# Design review: a minibinder for a bacterial peptidase C39 domain-containing protein

Target sequence: MTRCRFWRIFDGMDENVFIYQRDDYSCGPACLATVSLIFGKETDYEFFRQLLTPNPESGTRNSQLAAAAAAHLGAVAHGEDIYRGGIAIANIIHEPSEDGHYVVFLDKRDEEIAYYDPYDHEIHIRKQDDIRWVSESGHLEKWSVNFPPLEGADFALWKSLQEKVHRQPKLIHKQPAAQS

Starting binder: MSPEAAKELMAILQRGEEGGEEARDEVKALLEEFFAKHPDFKKIMLQAEGVEDPNADIDILLRPPR

Backbone model:
Amino acid sequence: MTRCRFWRIFDGMDENVFIYQRDDYSCGPACLATVSLIFGKETDYEFFRQLLTPNPESGTRNSQLAAAAAAHLGAVAHGEDIYRGGIAIANIIHEPSEDGHYVVFLDKRDEEIAYYDPYDHEIHIRKQDDIRWVSESGHLEKWSVNFPPLEGADFALWKSLQEKVHRQPKLIHKQPAAQS
Amino acid sequence: MSPEAAKELMAILQRGEEGGEEARDEVKALLEEFFAKHPDFKKIMLQAEGVEDPNADIDILLRPPR
Repeated sequence: MTRCRFWRIFDGMDENVFIYQRDDYSCGPACLATVSLIFGKETDYEFFRQLLTPNPESGTRNSQLAAAAAAHLGAVAHGEDIYRGGIAIANIIHEPSEDGHYVVFLDKRDEEIAYYDPYDHEIHIRKQDDIRWVSESGHLEKWSVNFPPLEGADFALWKSLQEKVHRQPKLIHKQPAAQS
Repeated sequence: MSPEAAKELMAILQRGEEGGEEARDEVKALLEEFFAKHPDFKKIMLQAEGVEDPNADIDILLRPPR
């Protein structure tokens, strides 16, 4: 049976780990909630939204996100290192708005990064060199907070999803359609 | 990092979000007192704003004026 694609492959897994941002300025809480659920924790979007109190004009600041990630999710590094793989929250340029935007990096293969974007609820596959980072126009080079490797995570599902999204990245970007 | 320290830090930051510009001096004093006890958090937050010096002034961490 062909699984419902990247958002509906839930046979025995948490089907709601990928959290939609509920407005134009809440990508920070959505990313933290997503990582929390990936780690199997029950801390949800409302907890992180109340904790961070995102500003409608500026969202969540890097320092607020880093403190919340370190305190509640065990983040161990940030900022100036090149992303080497694993789970991370990265602050990249959101091309439609040209503003900083938090996304969840899920995996790196060769020169491509798979990441979840809480703005469109999609998984994107992009070459590392094509990703525009906030730090290239600001103070930090390639800002991210990194999380320890997920113990017990079922990466087989992510690898299968990655292979499908590499073949049809437009479908991933525009909608979570059923694919086989 | 201590879960109790994390809760204290977030409460201070939330007071800054709720109190706005009028609470800025109070929040700065609370953060300075907190960072004296927990310098690891100060380093993390300053580095997240691009400040490498762990002894730098923390004004960049405060909520911007309205």

All structures and binding outcomes here were computed, and none was measured by experiment.

## 1. I60L

I60L was predicted to leave the binder about as potent as the parent sequence, here the starting design, and was not kept. Binder loop residue I60 had hydrogen bonded to target R61 through a backbone atom. Leucine only grazed R61, and binder M10 lost contact with target A68, at no evident net cost.

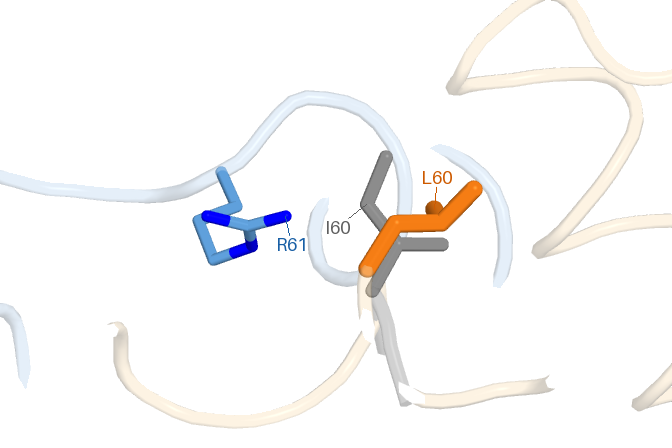
I60L beside target R61, with the old side chain gray, the new one orange and target residues blue. Here and below, any dashes link polar atoms that lie close in one sampled model; the text follows the consensus of the predictions, so the two can differ.

## 2. E17Q

E17Q was annotated as affinity-enhancing in the prediction and became the parent sequence. In binder helix 1, glutamate had rested against target T53 and hydrogen bonded to Q64. Glutamine kept the Q64 bond and added bonds to T53 and the target's L52 backbone. An amide can donate hydrogen bonds as well as accept them, which probably suited this uncharged patch.

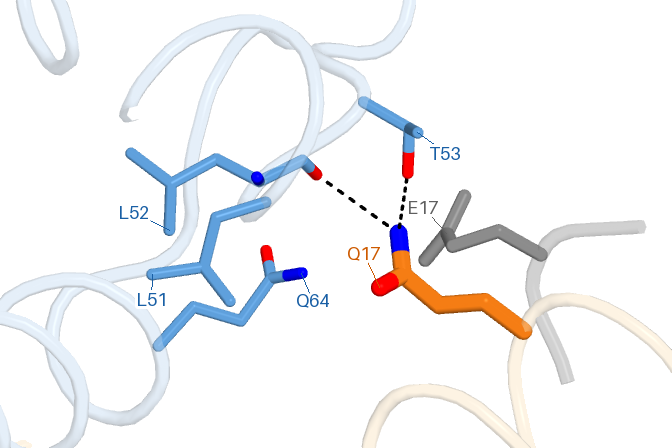
E17Q with target L51, L52, T53 and Q64.

## 3. P3E

The predicted affinity with P3E trailed far behind that of the parent sequence, which was retained. P3, at the start of binder helix 1, had only brushed target A70 and A71. Glutamate found no stable partner, and binder A6 and K7 lost their contacts with A70 and A71, respectively. Proline's rigidity may have positioned the helix, since its own contacts hardly explained the loss.

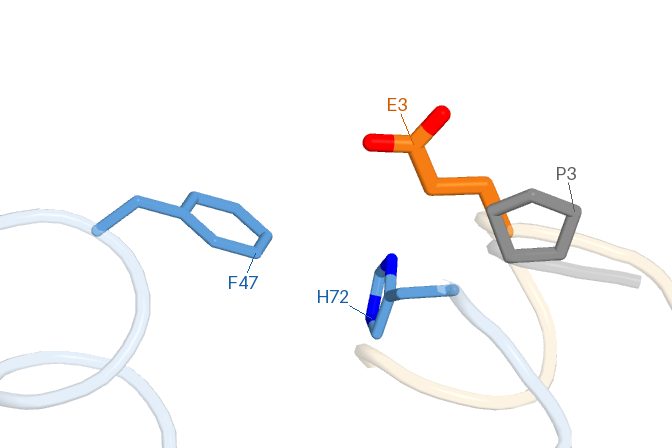
P3E with target F47 and H72, the old binder overlaid on the new pose.

## 4. A48I

With A48I, modelled target engagement was greatly reduced, and the change was dropped. A48 in binder helix 3 had nestled against target N62, S63 and W143, with a backbone hydrogen bond to N62. The mutant could not be placed reliably on the target, suggesting that a branched side chain was too bulky for this spot.

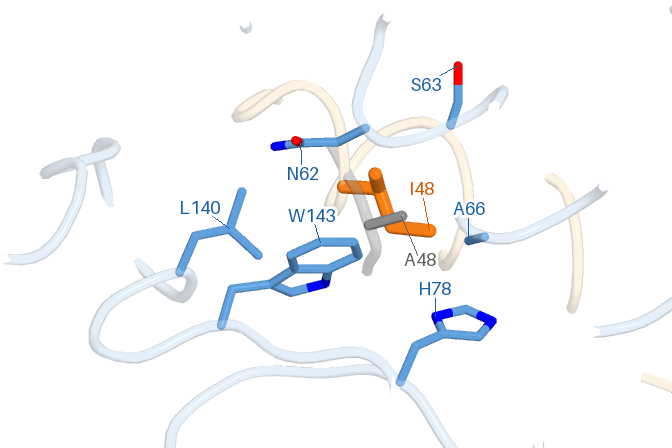
A48I with target N62, S63, A66, H78, L140 and W143.

## 5. L61Y

My read on L61Y was a probable large loss in predicted affinity, and it was not carried forward. Binder loop residue L61 had made only glancing contact with target R61 and S63, yet tyrosine left the binding mode uncertain. Those light contacts did not explain the result, though the ring may have disturbed the loop.

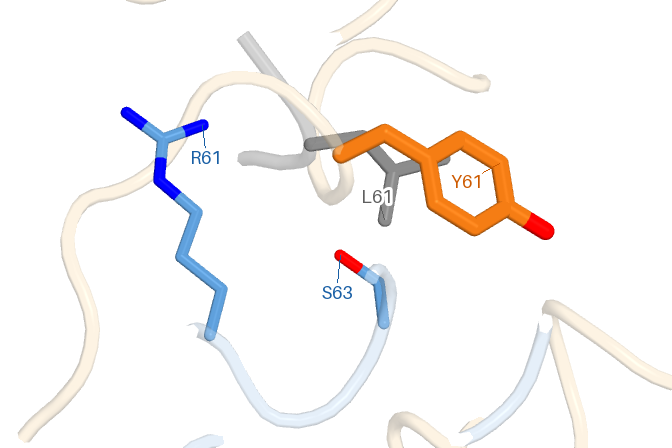
L61Y with target R61 and S63.

## 6. M10R

M10R was predicted to render the binder far less potent than the parent sequence and was discarded. From binder helix 1, methionine had lain against target L51, A67 and A68, all nonpolar. Arginine yielded no dependable model of the complex, plausibly because burying a charge on that surface was costly.

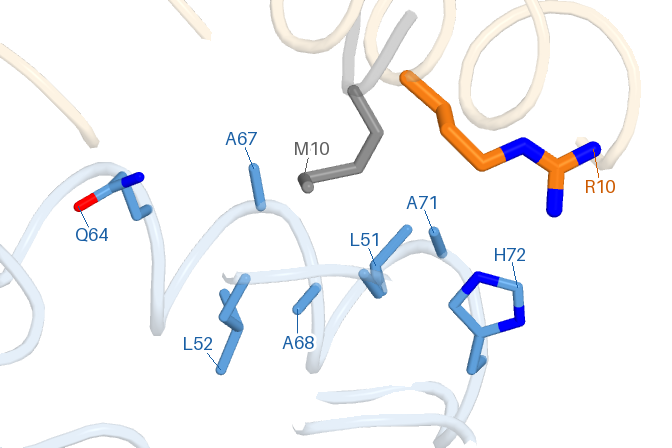
M10R with target L51, L52, Q64, A67, A68, A71 and H72, the mutant overlaid on the earlier pose.

## 7. A48G

The computed annotation for A48G was strongly affinity-reducing, so alanine stayed. Glycine gave up the close fit to target N62, S63 and W143 and merely skimmed those residues and E136. Binder A6 and K7 also lost contacts. Together with A48I, this suggested a site sized for a methyl group, although glycine may also have weakened helix 3.

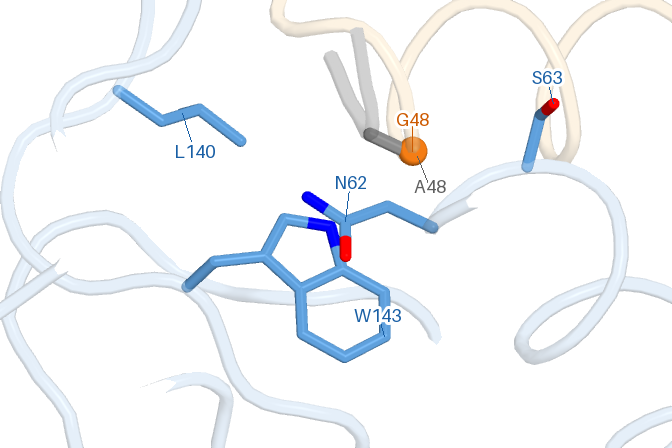
A48G with target N62, S63, L140 and W143.

## 8. E49Q

The affinity predicted for E49Q fell well short of the parent sequence's, and the change was rejected. E49 in binder helix 3 had formed a salt bridge with target R61 and hydrogen bonds to the side chain and backbone of S63. Glutamine has nearly the same shape, yet the mutant had no trustworthy placement, pointing to a need for the negative charge.

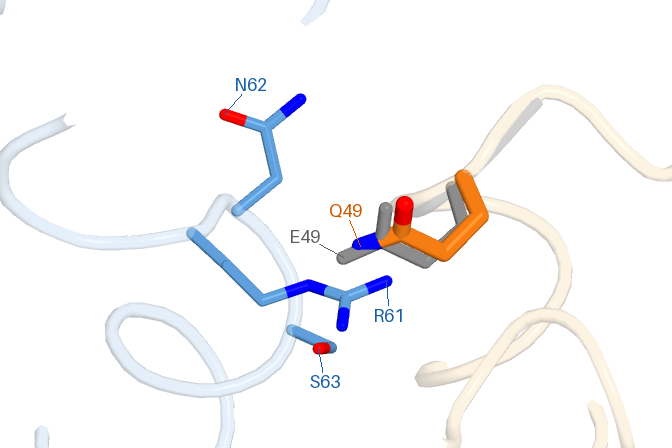
E49Q with target R61, N62 and S63, the mutant overlaid on the earlier pose.

## 9. A6Q

The modelled effect of A6Q on engagement was a large reduction, and the parent sequence stood. A6 in binder helix 1 had sat against target A70 and A71, whereas glutamine touched only A71. The binder shifted, gaining contacts through F41 and I44 but losing the K7 contact with target A71 and the Q17 bond to target L52. The longer side chain may have been hard to fit in this pose.

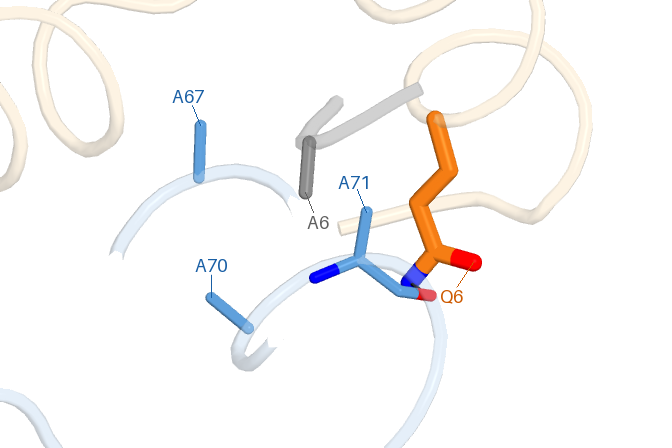
A6Q with target A67, A70 and A71.

## 10. E49Y

I read E49Y as a likely steep loss in computed affinity, and it was set aside. Tyrosine could not reproduce the binder glutamate's salt bridge to target R61, and no credible bound arrangement emerged. As with E49Q, losing the carboxylate that engaged R61 and S63 was the simplest explanation, perhaps compounded by bulk.

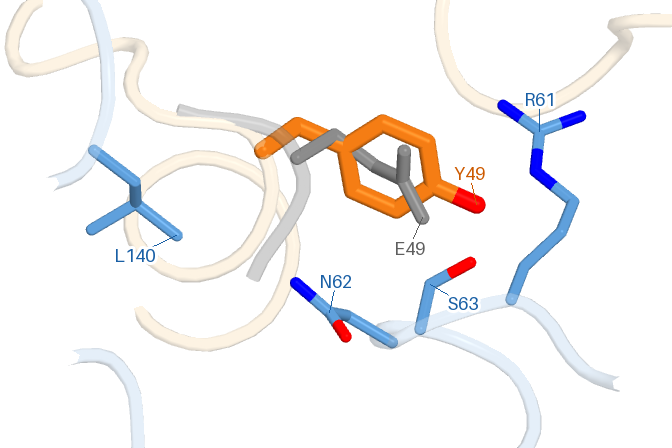
E49Y with target R61, N62, S63 and L140, the mutant overlaid on the earlier pose.

## 11. G50A

G50A was expected to make the binder less potent than the parent sequence and was not adopted. The glycine, in the loop after binder helix 3, had scarcely reached target H139 and L140. Alanine pressed against both, but the pose moved, costing the A6 and K7 contacts and the Q17 bond to target L52. The added methyl may have nudged the binder aside or restricted the turn.

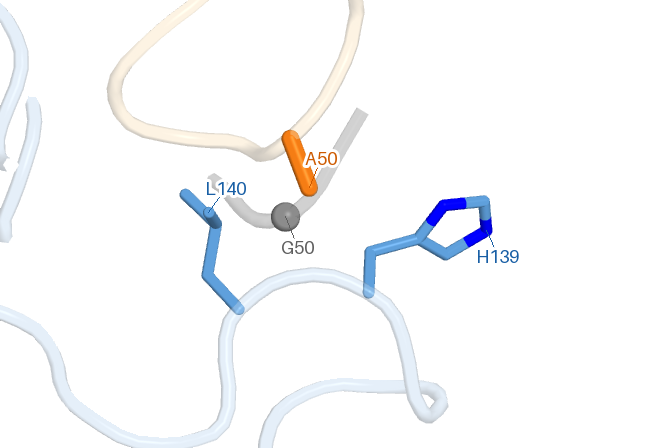
G50A with target H139 and L140.

## 12. L13G

L13G was annotated as sharply affinity-reducing in the model and went no further. L13 in binder helix 1 had lightly touched target A67, while glycine just reached T53. The binder repositioned, with A6 moving from target A70 and A71 to H72. Given leucine's minor direct role, its removal may have destabilized the binder's own helix or core.

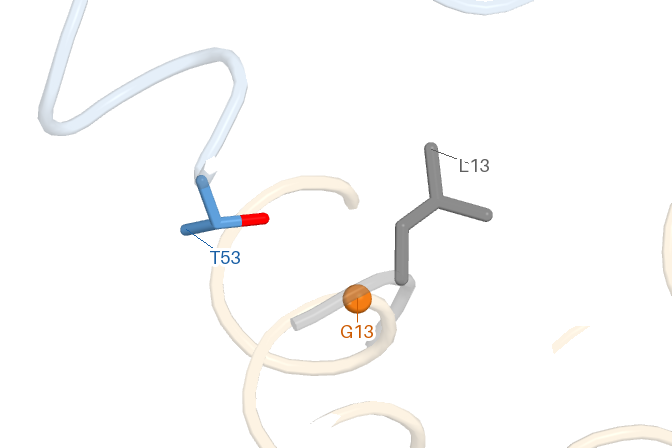
L13G with target T53, the old binder overlaid on the new pose.

## 13. L9M

The modelled affinity with L9M trailed that of the parent sequence, so leucine remained. Both side chains, in binder helix 1, rested on target A67. The pose nevertheless shifted: binder M10 and Q14 gained contacts, while A6 and K7 left target A70 and A71. This exchange did not clearly account for the decline.

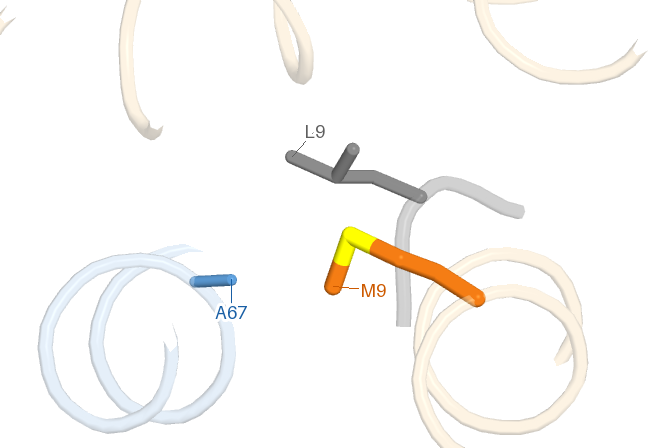
L9M with target A67.

## 14. Q14R

Predicted target engagement improved with Q14R, and this mutant, which also carried E17Q, became the parent sequence. In binder helix 1, arginine preserved glutamine's hydrogen bond to the target's L51 backbone and also lay against T53. The binder shifted, bringing M10 onto target L52 and Q64 and P3 onto H72, while A6 and K7 left A70 and A71. L9M had caused a similar rearrangement with the opposite outcome, so the benefit may have come from arginine's own long, hydrogen-donating side chain.

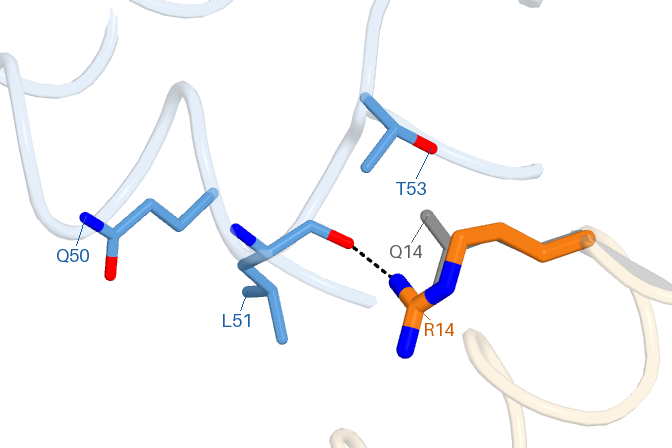
Q14R with target Q50, L51 and T53, the old binder overlaid on the new pose.

## 15. M10R

My reading of M10R, now combined with Q14R, was a probable major loss in predicted affinity, and it was again discarded. Binder M10 had been lying against target L51, L52, Q64 and A68, and arginine once more gave no reliable complex. Seeing this in both backgrounds strengthened the case for a nonpolar residue here.

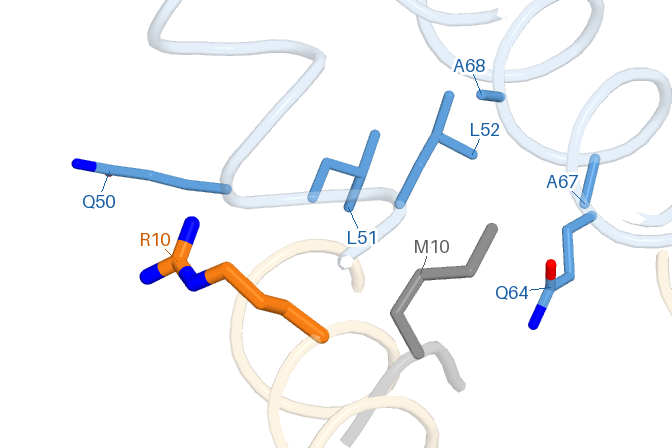
M10R with target Q50, L51, L52, Q64, A67 and A68.

## 16. A6N

A6N was predicted to render the binder more potent and joined the parent sequence. After the shift with Q14R, binder A6 had been only loosely in touch with target L51, A71 and H72. Asparagine settled against A71 and H72 and hydrogen bonded to H72, although binder M10 lost target A68. The short amide seemed to bridge the gap to the histidine. A6Q had been tried in a different pose, so length alone could not be credited for the contrast.

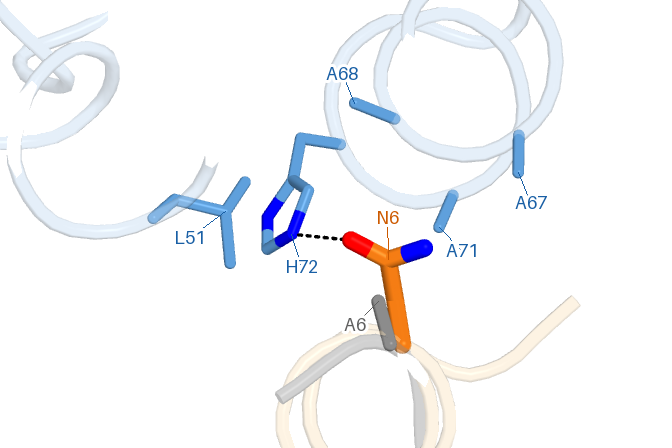
A6N with target L51, A67, A68, A71 and H72.

## 17. M1L

The predicted annotation for M1L was roughly affinity-neutral, and the parent sequence was left unchanged. At the binder's N-terminus, methionine had covered target A70 and A71, whereas leucine contacted only A70. This peripheral position appeared to tolerate either hydrophobic side chain.

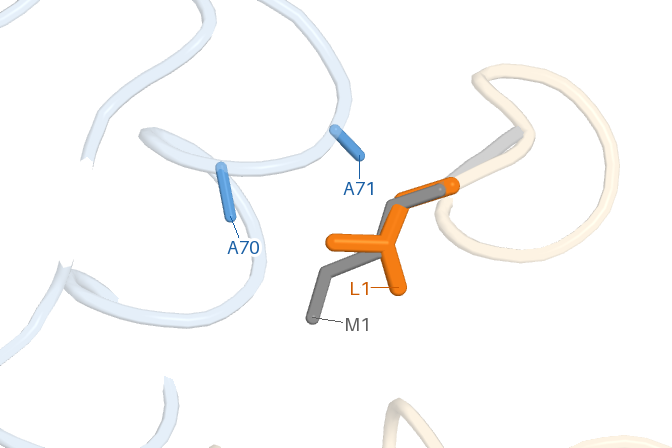
M1L with target A70 and A71.

## 18. I44Y

The computed affinity with I44Y lay far below that of the parent sequence, and the change was not kept. I44 in binder helix 3 had fitted against target A66 and A77. With tyrosine the binding mode became uncertain, probably because the long aromatic side chain could not fit where the helix approached these small residues.

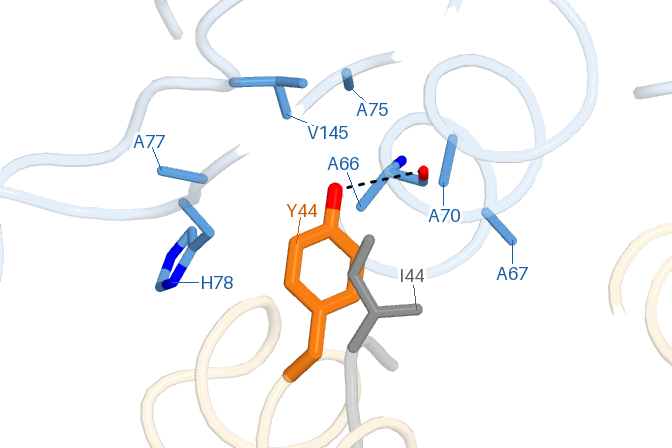
I44Y with target A66, A67, A70, A75, A77, H78 and V145.

## The resulting design and what the target favors

The best design was A6N+Q14R+E17Q. It was predicted to bind far better than the starting binder, with a confidently modelled interface.

Final binder: MSPEANKELMAILRRGQEGGEEARDEVKALLEEFFAKHPDFKKIMLQAEGVEDPNADIDILLRPPR

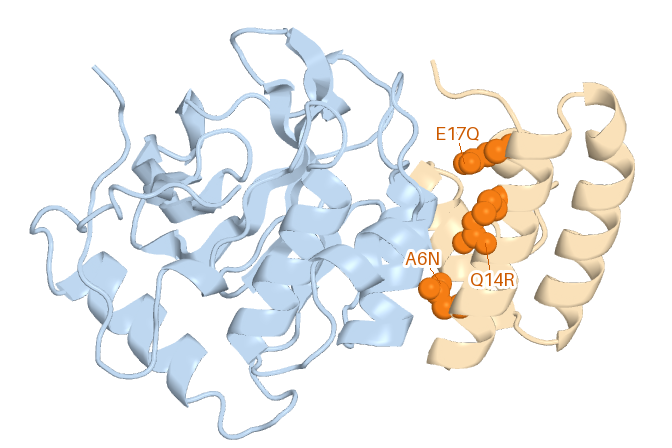
The whole final complex, with the target pale blue, the binder pale orange and side chains that differ from the start as orange spheres.

The predictions favored a closely fitted helix 3. Binder E49 appeared to need its carboxylate for target R61 and S63, and A48 its small methyl group for target N62, S63 and W143. Binder F41, I44 and M45 supplied hydrophobic cover for target A66, A67, A71 and A77, though only I44 was varied.

On helix 1, the predictions favored nonpolar M10 against target L51 and L52, flanked by hydrogen-bonding residues: asparagine at binder position 6 for target H72, and arginine at 14 for the target's L51 backbone and T53. Glutamine at 17 helped when introduced, but its bonds were not among the final design's contacts, so its continuing role was uncertain.

The predictions disfavored arginine at binder position 10, loss of the charge at 49, glycine at 48, and added bulk at 44, 48, 50 or 61. They also favored leaving binder P3, L9 and L13 in place. A residue with little target contact was not necessarily free to change, and extra contacts did not reliably bring higher predicted affinity.